Side-chain recognition between a minibinder and a STAS/SEC14 domain protein

The target, a STAS/SEC14 domain-containing protein from Archangiaceae: MNPISDIQEDDSLWPLLIVRFVGEPTTPQAEAHLQRMETVLERGERYVALFDSSGVTGMGLAEQRHLQAAWMRKHDARLRELRLGATYVMHSPVFWLTVNVVLSLKPSPSPYFITTKMDEAAEWAAKRLDEDGQEAAARRVREQFRLLPGRKTGTG

The starting minibinder, 67 residues long: MTREEKADELSDFSYEIAELALEKGDGKTKLTIKIGNKDFSLYNDGKEVIELFEVFKKLVKEFEKEN

In silico complex, binder last:
């Protein structure tokens, strides 16, 4: 009926993990997301994260940003070991600026790339997988996203 | 205050500026900040936005001088 707000993890293209932010997620939704991200780290496999914020209508609460920062500090070593990269899709120029500022002020455990286009984020992620020797995964990602927005899902 | 705590406060400040810029002024004035080797720009001519952006630039410069 009403998809009001959520944070969704999609691992159908693993080792690409897509995290979609919808609306204005609540603090309990952010906490639940971070618990699920602990499970991602527990897999013990290298991966690339793609954060899709194109559906976000607000900046989120400071409380939620602080929760994520604390989580990142707690898991810094595992993120440096396992996360090959993080890419961010954002449509608002003001939010784009803010995220770039934040990522410039705080050390990132991995390379990162911020863009307004999903295709660019997906290609960047595929390159990270290629560099890690995961050519089949990179191919699946490129096939899937060359059909977005509005093209057929990838066929190899 | 630790360096991490200072970075958190600067990050919160940047979000406050962004929220104000969405509600005040229009896109006539280019405001630029350099962080490390990267330049970032915001277009806004709101008086309060400009004033906060200048304070932010000073605080970021002080933050970078500490390491």
């Amino acid at each position: 009926m009403n998809p009001i707000s959520d944070i969704q993890e999609d691992d159908s293209l693993w080792p690409l993990l897509i995290v979609r932010f919808v609306g204005e997620p609540t603090t309990p939704q952010a906490e639940a997301h971070l618990q699920r991200m602990e499970t991602v780290l527990e897999r013990g496999e290298r991966y690339v994260a793609l954060f899709d914020s194109s559906g976000v209508t607000g900046m989120g609460l400071a409380e939620q940003r602080h929760l994520q920062a604390a989580w990142m500090r707690k898991h810094d070593a595992r993120l440096r070991e396992l996360r090959l990269g993080a890419t961010y899709v954002m449509h608002s120029p003001v939010f784009w600026l803010t995220v770039n500022v934040v990522l410039s002020l705080k050390p990132s455990p991995s390379p990162y790339f911020i863009t307004t286009k999903m295709d660019e984020a997906a290609e960047w992620a595929a390159k990270r997988l290629d560099e890690d020797g995961q050519e089949a995964a990179a191919r699946r990602v490129r096939e899937q996203f060359r059909l977005l927005p509005g093209r057929k899902t990838g066929t190899g | 205050m630790t360096r991490e705590e200072k970075a958190d406060e600067l990050s919160d400040f940047s979000y406050e500026i962004a929220e104000l810029a969405l509600e005040k002024g229009d896109g006539k004035t280019k405001l630029t900040i350099k962080i490390g080797n990267k330049d970032f720009s915001l277009y806004n001519d709101g008086k309060e936005v400009i004033e906060l952006f200048e304070v932010f630039k000073k605080l970021v410069k002080e933050f970078e001088k500490e390491n």

The site centred on a largely hydrophobic helical stretch of the target, V94 to L105, together with the loop residue M59 and a polar patch formed by R65, H66, R73 and K106. The binder laid its first helix across this surface, with further contacts from two strands and a second helix. All structures and binding outcomes described here came from computation, and none was measured. Each variant was made from the running best, initially the starting design, and compared with it.

Variant 1. S41M replaced a serine on the binder's second strand that only grazed target L97. With this mutation, engagement of the target was predicted to be preserved. Methionine reached L97 no better, which suggested that the position contributed little to the interface. The serine was kept.

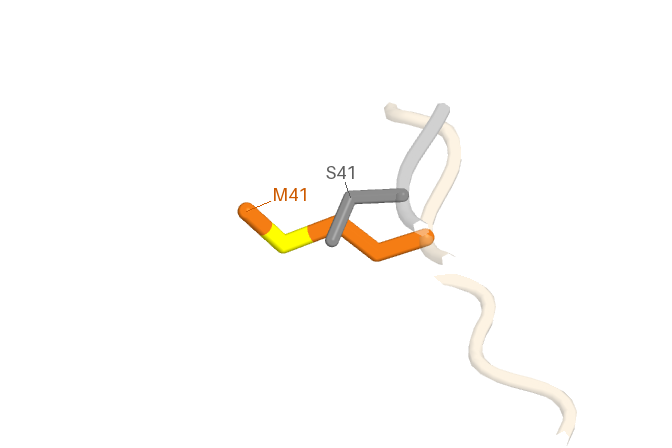
S41M, with no target residue near enough to draw; the close-ups show old side chains in gray, new ones in orange and target residues in blue. The close-ups each come from a single predicted structure, whose polar contacts are dashed; the description keeps to bonds found in a majority of the models.

Variant 2. L10F enlarged a first-helix leucine that rested against target L105. The change appeared to hurt modelled binding and was set aside. No reliable bound arrangement emerged, so the cause was uncertain, although a rigid ring may have fitted poorly in a space suited to leucine.

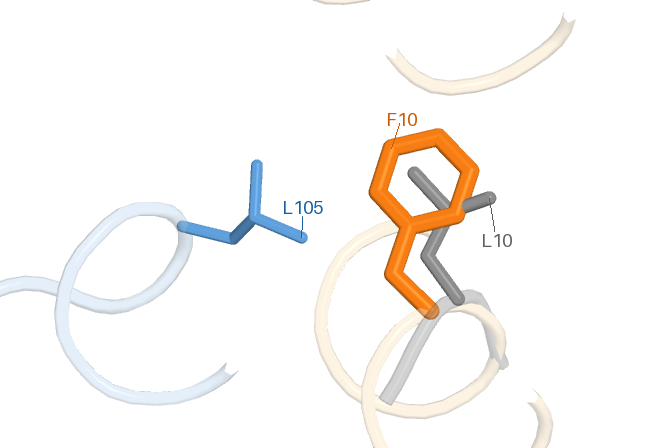
L10F beside target L105.

Variant 3. A18N put an amide on the first helix, where alanine had lightly brushed target V94 and T98. Compared with the running best, it was predicted to reduce affinity and was dropped. The complex could not be placed with confidence. Asparagine is costly to bury without hydrogen-bond partners, and this mostly nonpolar patch probably offered few.

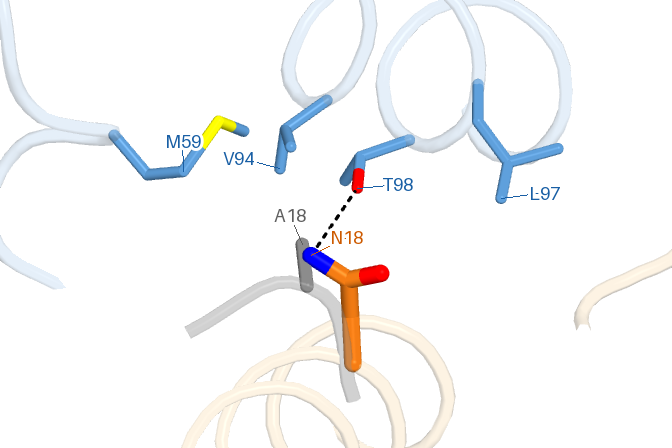
A18N among target M59, V94, L97 and T98.

Variant 4. A18F replaced the same alanine, near target V94 and T98, with an aromatic residue. Under this mutation, computed affinity moved upward, and the variant became the running best. The ring lay against target M59, V94, L97, T98 and V101. In this version of the binder, it apparently covered hydrophobic surface that the methyl group had left open.

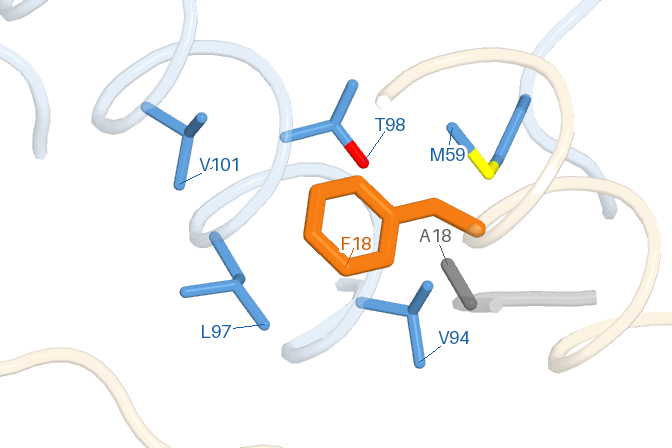
A18F with target M59, V94, L97, T98 and V101.

Variant 5. L42K introduced a charge on the second strand, where leucine contacted target L97. Looser binding was predicted, and leucine stayed. No dependable structure of the complex was obtained, but an ammonium group would plausibly have lost hydration beside the target's aliphatic side chains and gained little in return.

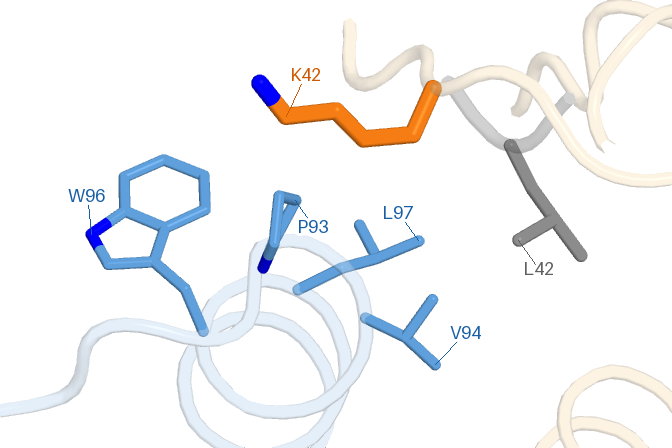
L42K laid onto the earlier design's pose, near target P93, V94, W96 and L97.

Variant 6. F40P exchanged a second-strand phenylalanine that spanned target L97, N100, V101 and S104. With proline there, predicted engagement was severely impaired, and the variant was discarded. Its binding geometry was unresolved. Proline covers less surface and lacks a backbone amide hydrogen, so it may have disturbed both the contact and the pairing of the strand.

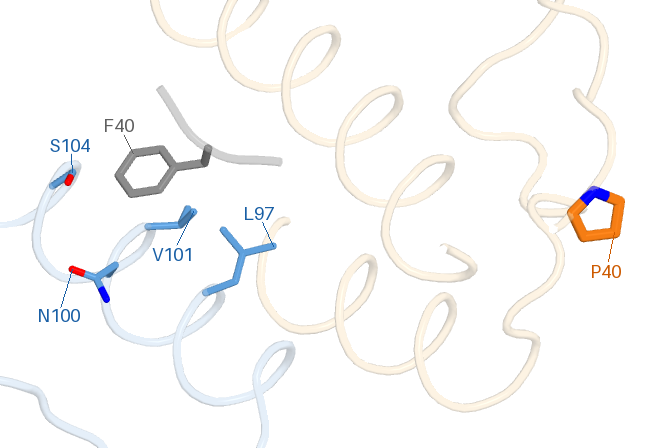
F40P superimposed on the earlier design's pose, with target L97, N100, V101 and S104.

Variant 7. D26P/F40L changed a loop aspartate with no persistent target contact, along with the phenylalanine lying on target L97, N100, V101 and S104. The pair appeared to help modelled binding and was carried forward. Binder P26 stayed clear of the target, while L40 met target W96, L97, N100 and V101. Binder K38 gained a hydrogen bond to target N100, although S11 and I35 lost contact with target V102 and L105, respectively. Leucine may have seated the strand better, or proline may have stiffened the loop; their effects were not separated.

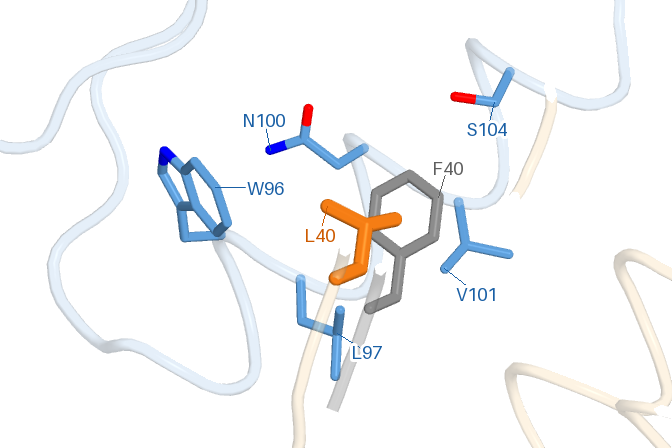
F40L facing target W96, L97, N100, V101 and S104.

Variant 8. F18G removed the side chain that now touched target L97, T98 and V101. Relative to the running best, affinity was predicted to fall, and the mutation was rejected. Glycine only skimmed target M59, V94 and T98, and binder L40 parted from target V101. Lost nonpolar contact and glycine's low helix propensity were both plausible causes.

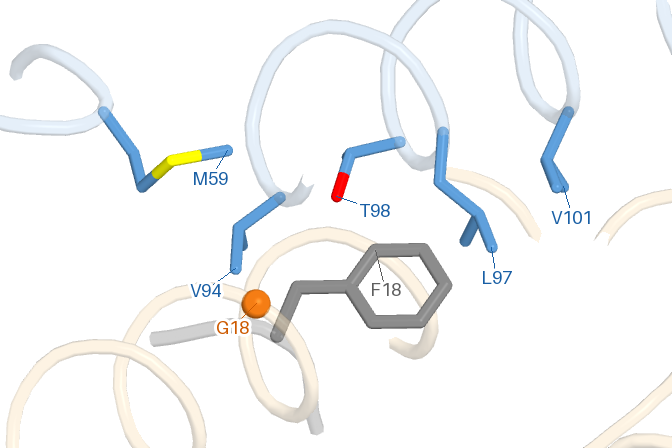
F18G with target M59, V94, L97, T98 and V101.

Variant 9. F18L substituted an aliphatic group for the same ring over target L97, T98 and V101. Computed affinity moved downward, so phenylalanine remained. Leucine contacted target M59, V94, F95 and T98 but no longer L97 or V101. Hydrophobicity alone was apparently insufficient here, and the shape of the side chain seemed to matter.

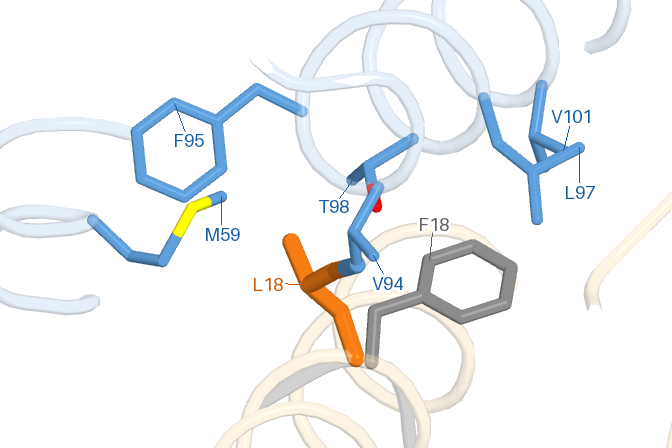
F18L among target M59, V94, F95, L97, T98 and V101.

Variant 10. S14I replaced a first-helix serine that scarcely reached target V101. The prediction was for steady binding, and the running best was unchanged. Isoleucine settled against target T98 and V101, and binder I35 regained target L105, but binder F18 and I35 both lost target V101. The new side chain may simply have taken over surface from its neighbours.

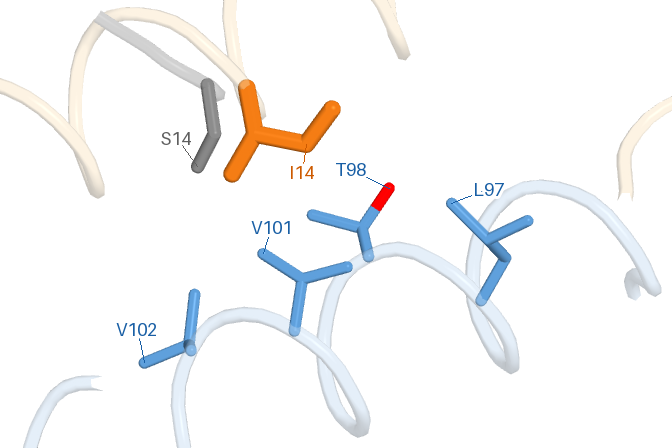
S14I near target L97, T98, V101 and V102.

Variant 11. A7Y enlarged a first-helix alanine in marginal contact with target L105 and K106. With tyrosine, engagement was expected to be impaired, and alanine was retained. The new residue pressed against both of those residues and hydrogen-bonded to the backbone of target V102, while binder D8 picked up target H66. However, D8 lost its salt bridge to target K106, and binder L10 and L22 left target L105 and M59, respectively. The added bulk probably displaced more useful interactions.

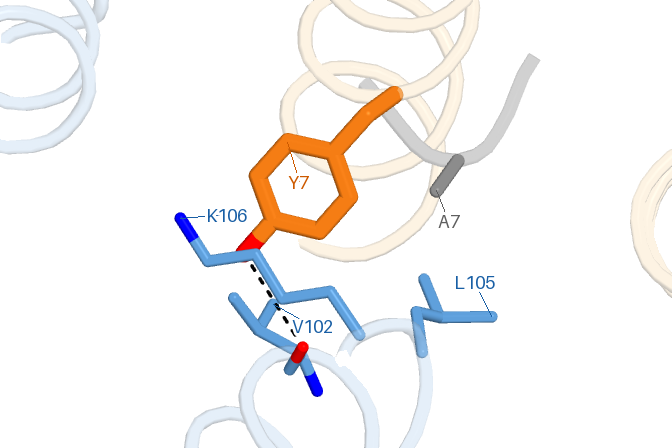
A7Y beside target V102, L105 and K106.

Variant 12. F18G/L42I removed the ring on target L97, T98 and V101 and altered the branching of a strand residue that also touched L97. The combination appeared to hurt modelled binding greatly and was abandoned. No trustworthy placement was found. Because F18G alone had cost less, isoleucine probably added to the damage, perhaps by further loosening the fit around target L97.

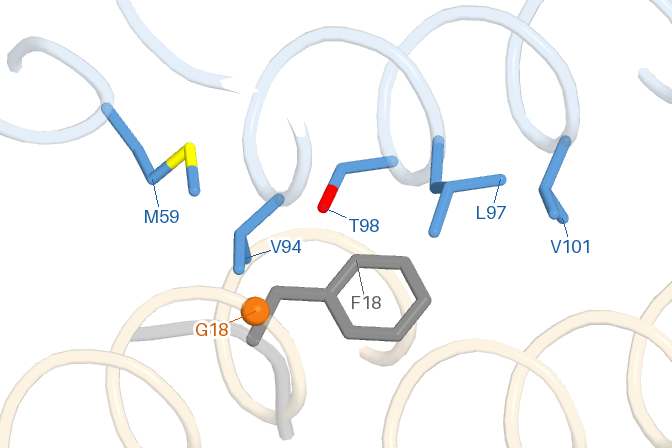
The F18G mutation of the pair, with target M59, V94, L97, T98 and V101.

Variant 13. L10K/F63Y changed one residue on each binder helix, both of which lay against target L105. Compared with the running best, the pair was predicted to reduce affinity sharply and was not adopted. The bound geometry was uncertain. A charge and a hydroxyl may have spoiled the nonpolar enclosure of that target leucine, but their separate shares were unknown.

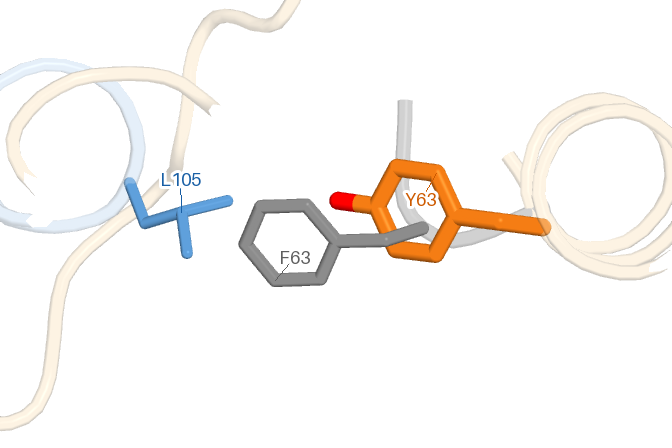
F63Y overlaid on the earlier design's pose, next to target L105.

Variant 14. D12E/F18A lengthened a first-helix aspartate that touched and hydrogen-bonded to target H66, and returned the phenylalanine on target L97, T98 and V101 to alanine. Under these mutations, computed affinity rose, and both entered the running best. E12 formed a salt bridge with target R65, and A18 contacted target T98. Binder A7 and I35 gained target L105 and binder S11 gained target V102, whereas binder L40 and L42 lost target V101 and L97, respectively. The longer acid and a reseated helix may have compensated for the missing ring, but the pair did not establish that alanine itself was preferable.

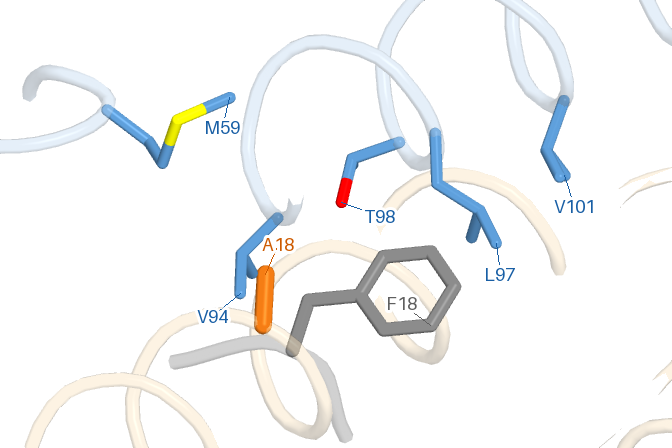
F18A with target M59, V94, L97, T98 and V101.

Variant 15. L22F/I35Y put aromatic residues in place of a first-helix leucine on target V94 and F95 and a first-strand isoleucine on target V101, S104 and L105. Much looser binding was predicted, and neither was kept. F22 met target S92 and F95 but not V94, and Y35 retained only target S104 and L105. Despite some new contacts elsewhere, binder K38 lost its hydrogen bond to target N100, and binder L40 left target W96. One or both rings were probably too bulky for a close fit.

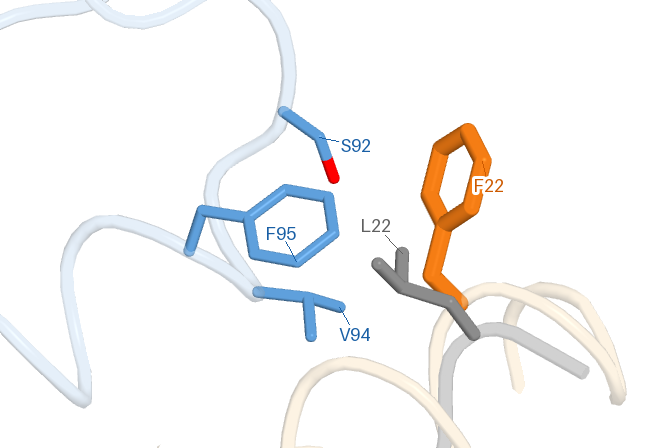
L22F beside target S92, V94 and F95.

Variant 16. S14I was applied to the binder now carrying E12 and A18, in which the serine lightly touched target T98, V101 and V102. In this setting, predicted engagement was enhanced, and the mutation was carried forward. Isoleucine fitted against target L97, T98 and V101 without displacing other contacts. The contrast with variant 10 suggested that removal of the F18 ring, one helical turn away, had left this surface available.

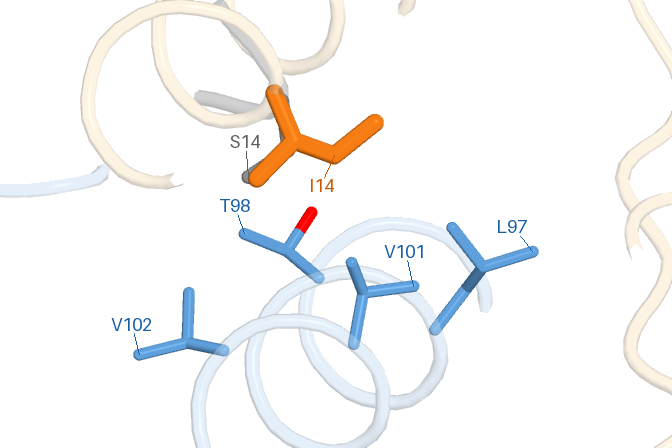
S14I facing target L97, T98, V101 and V102.

Variant 17. E4F replaced a glutamate early in the first helix that lay along target R73 and formed a salt bridge with it. The mutation appeared to hurt modelled binding severely and was rejected. Phenylalanine still touched R73 but could not pair with its charge. Binder V60 gained target L105 as binder A7 lost it, and I14 slipped from target L97 and T98. The salt bridge may therefore have helped to position the whole helix.

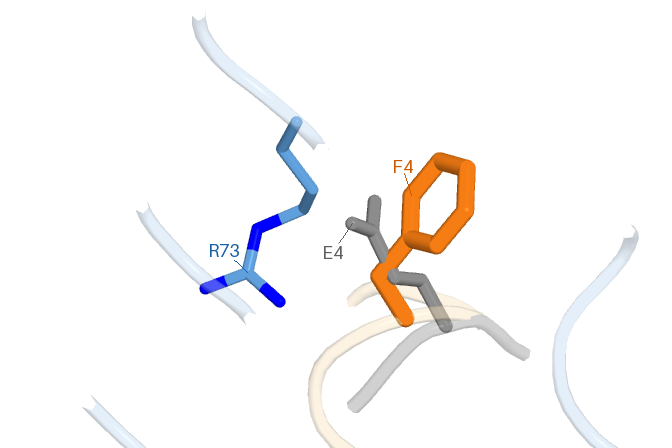
E4F next to target R73.

Variant 18. E4I/L42V removed the same salt-bridging partner of target R73 and shortened the strand leucine that now contacted target V94. Against the running best, the pair was predicted to reduce affinity greatly and was discarded. I4 only grazed target R73 and K106, and V42 made no lasting contact. Binder A7, L52 and F53 found new contacts, but I14 lost target L97, T98 and V101. Loss of the charge pair was a likely contributor, as with E4F, although the shorter strand residue may also have mattered.

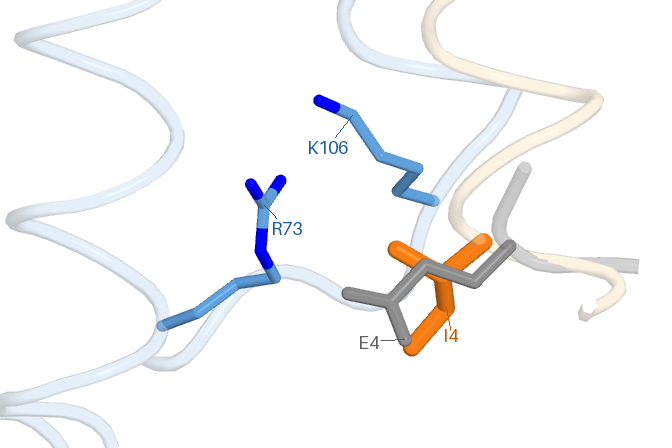
E4I near target R73 and K106.

The best design overall was variant 16, which carried D12E/S14I/D26P/F40L and was predicted to bind far better than the start. Position 18 had returned to its original alanine.

Its sequence: MTREEKADELSEFIYEIAELALEKGPGKTKLTIKIGNKDLSLYNDGKEVIELFEVFKKLVKEFEKEN

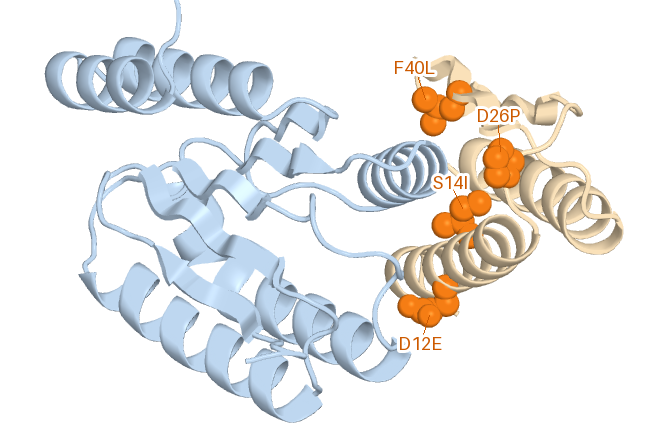
The final complex, with the target in pale blue, the binder in pale orange and side chains that differ from the start as orange spheres.

The predictions favored a binder that covered the target's hydrophobic helix with closely fitted nonpolar groups and met its basic patch with acids. In the best design, binder E4 paired with target R73, D8 with target R73 and K106, and E12 with target R65. Binder A7, L10, I35 and F63 surrounded target L105, while binder Y15, L22 and L42 covered the region around target M59, V94 and T98. Binder L40 lay against target W96, L97 and N100, and K38 hydrogen-bonded to target N100, S104 and Y112. The roles of binder D8, Y15 and K38 rested on modelled contacts alone, since they were never mutated.

Binder positions 14 and 18 appeared to share the surface at target L97, T98 and V101. One well-shaped large hydrophobe sufficed, with isoleucine at 14 beside alanine at 18 in the best combination. The predictions disfavored replacing the acid at 4 with a hydrophobe, placing lysine or asparagine in the nonpolar contacts, and introducing glycine at 18 or proline at 40. They also ran against aromatic bulk at 7 or 10, or at 22 and 35 together, where the smaller aliphatic side chains seemed to fit better.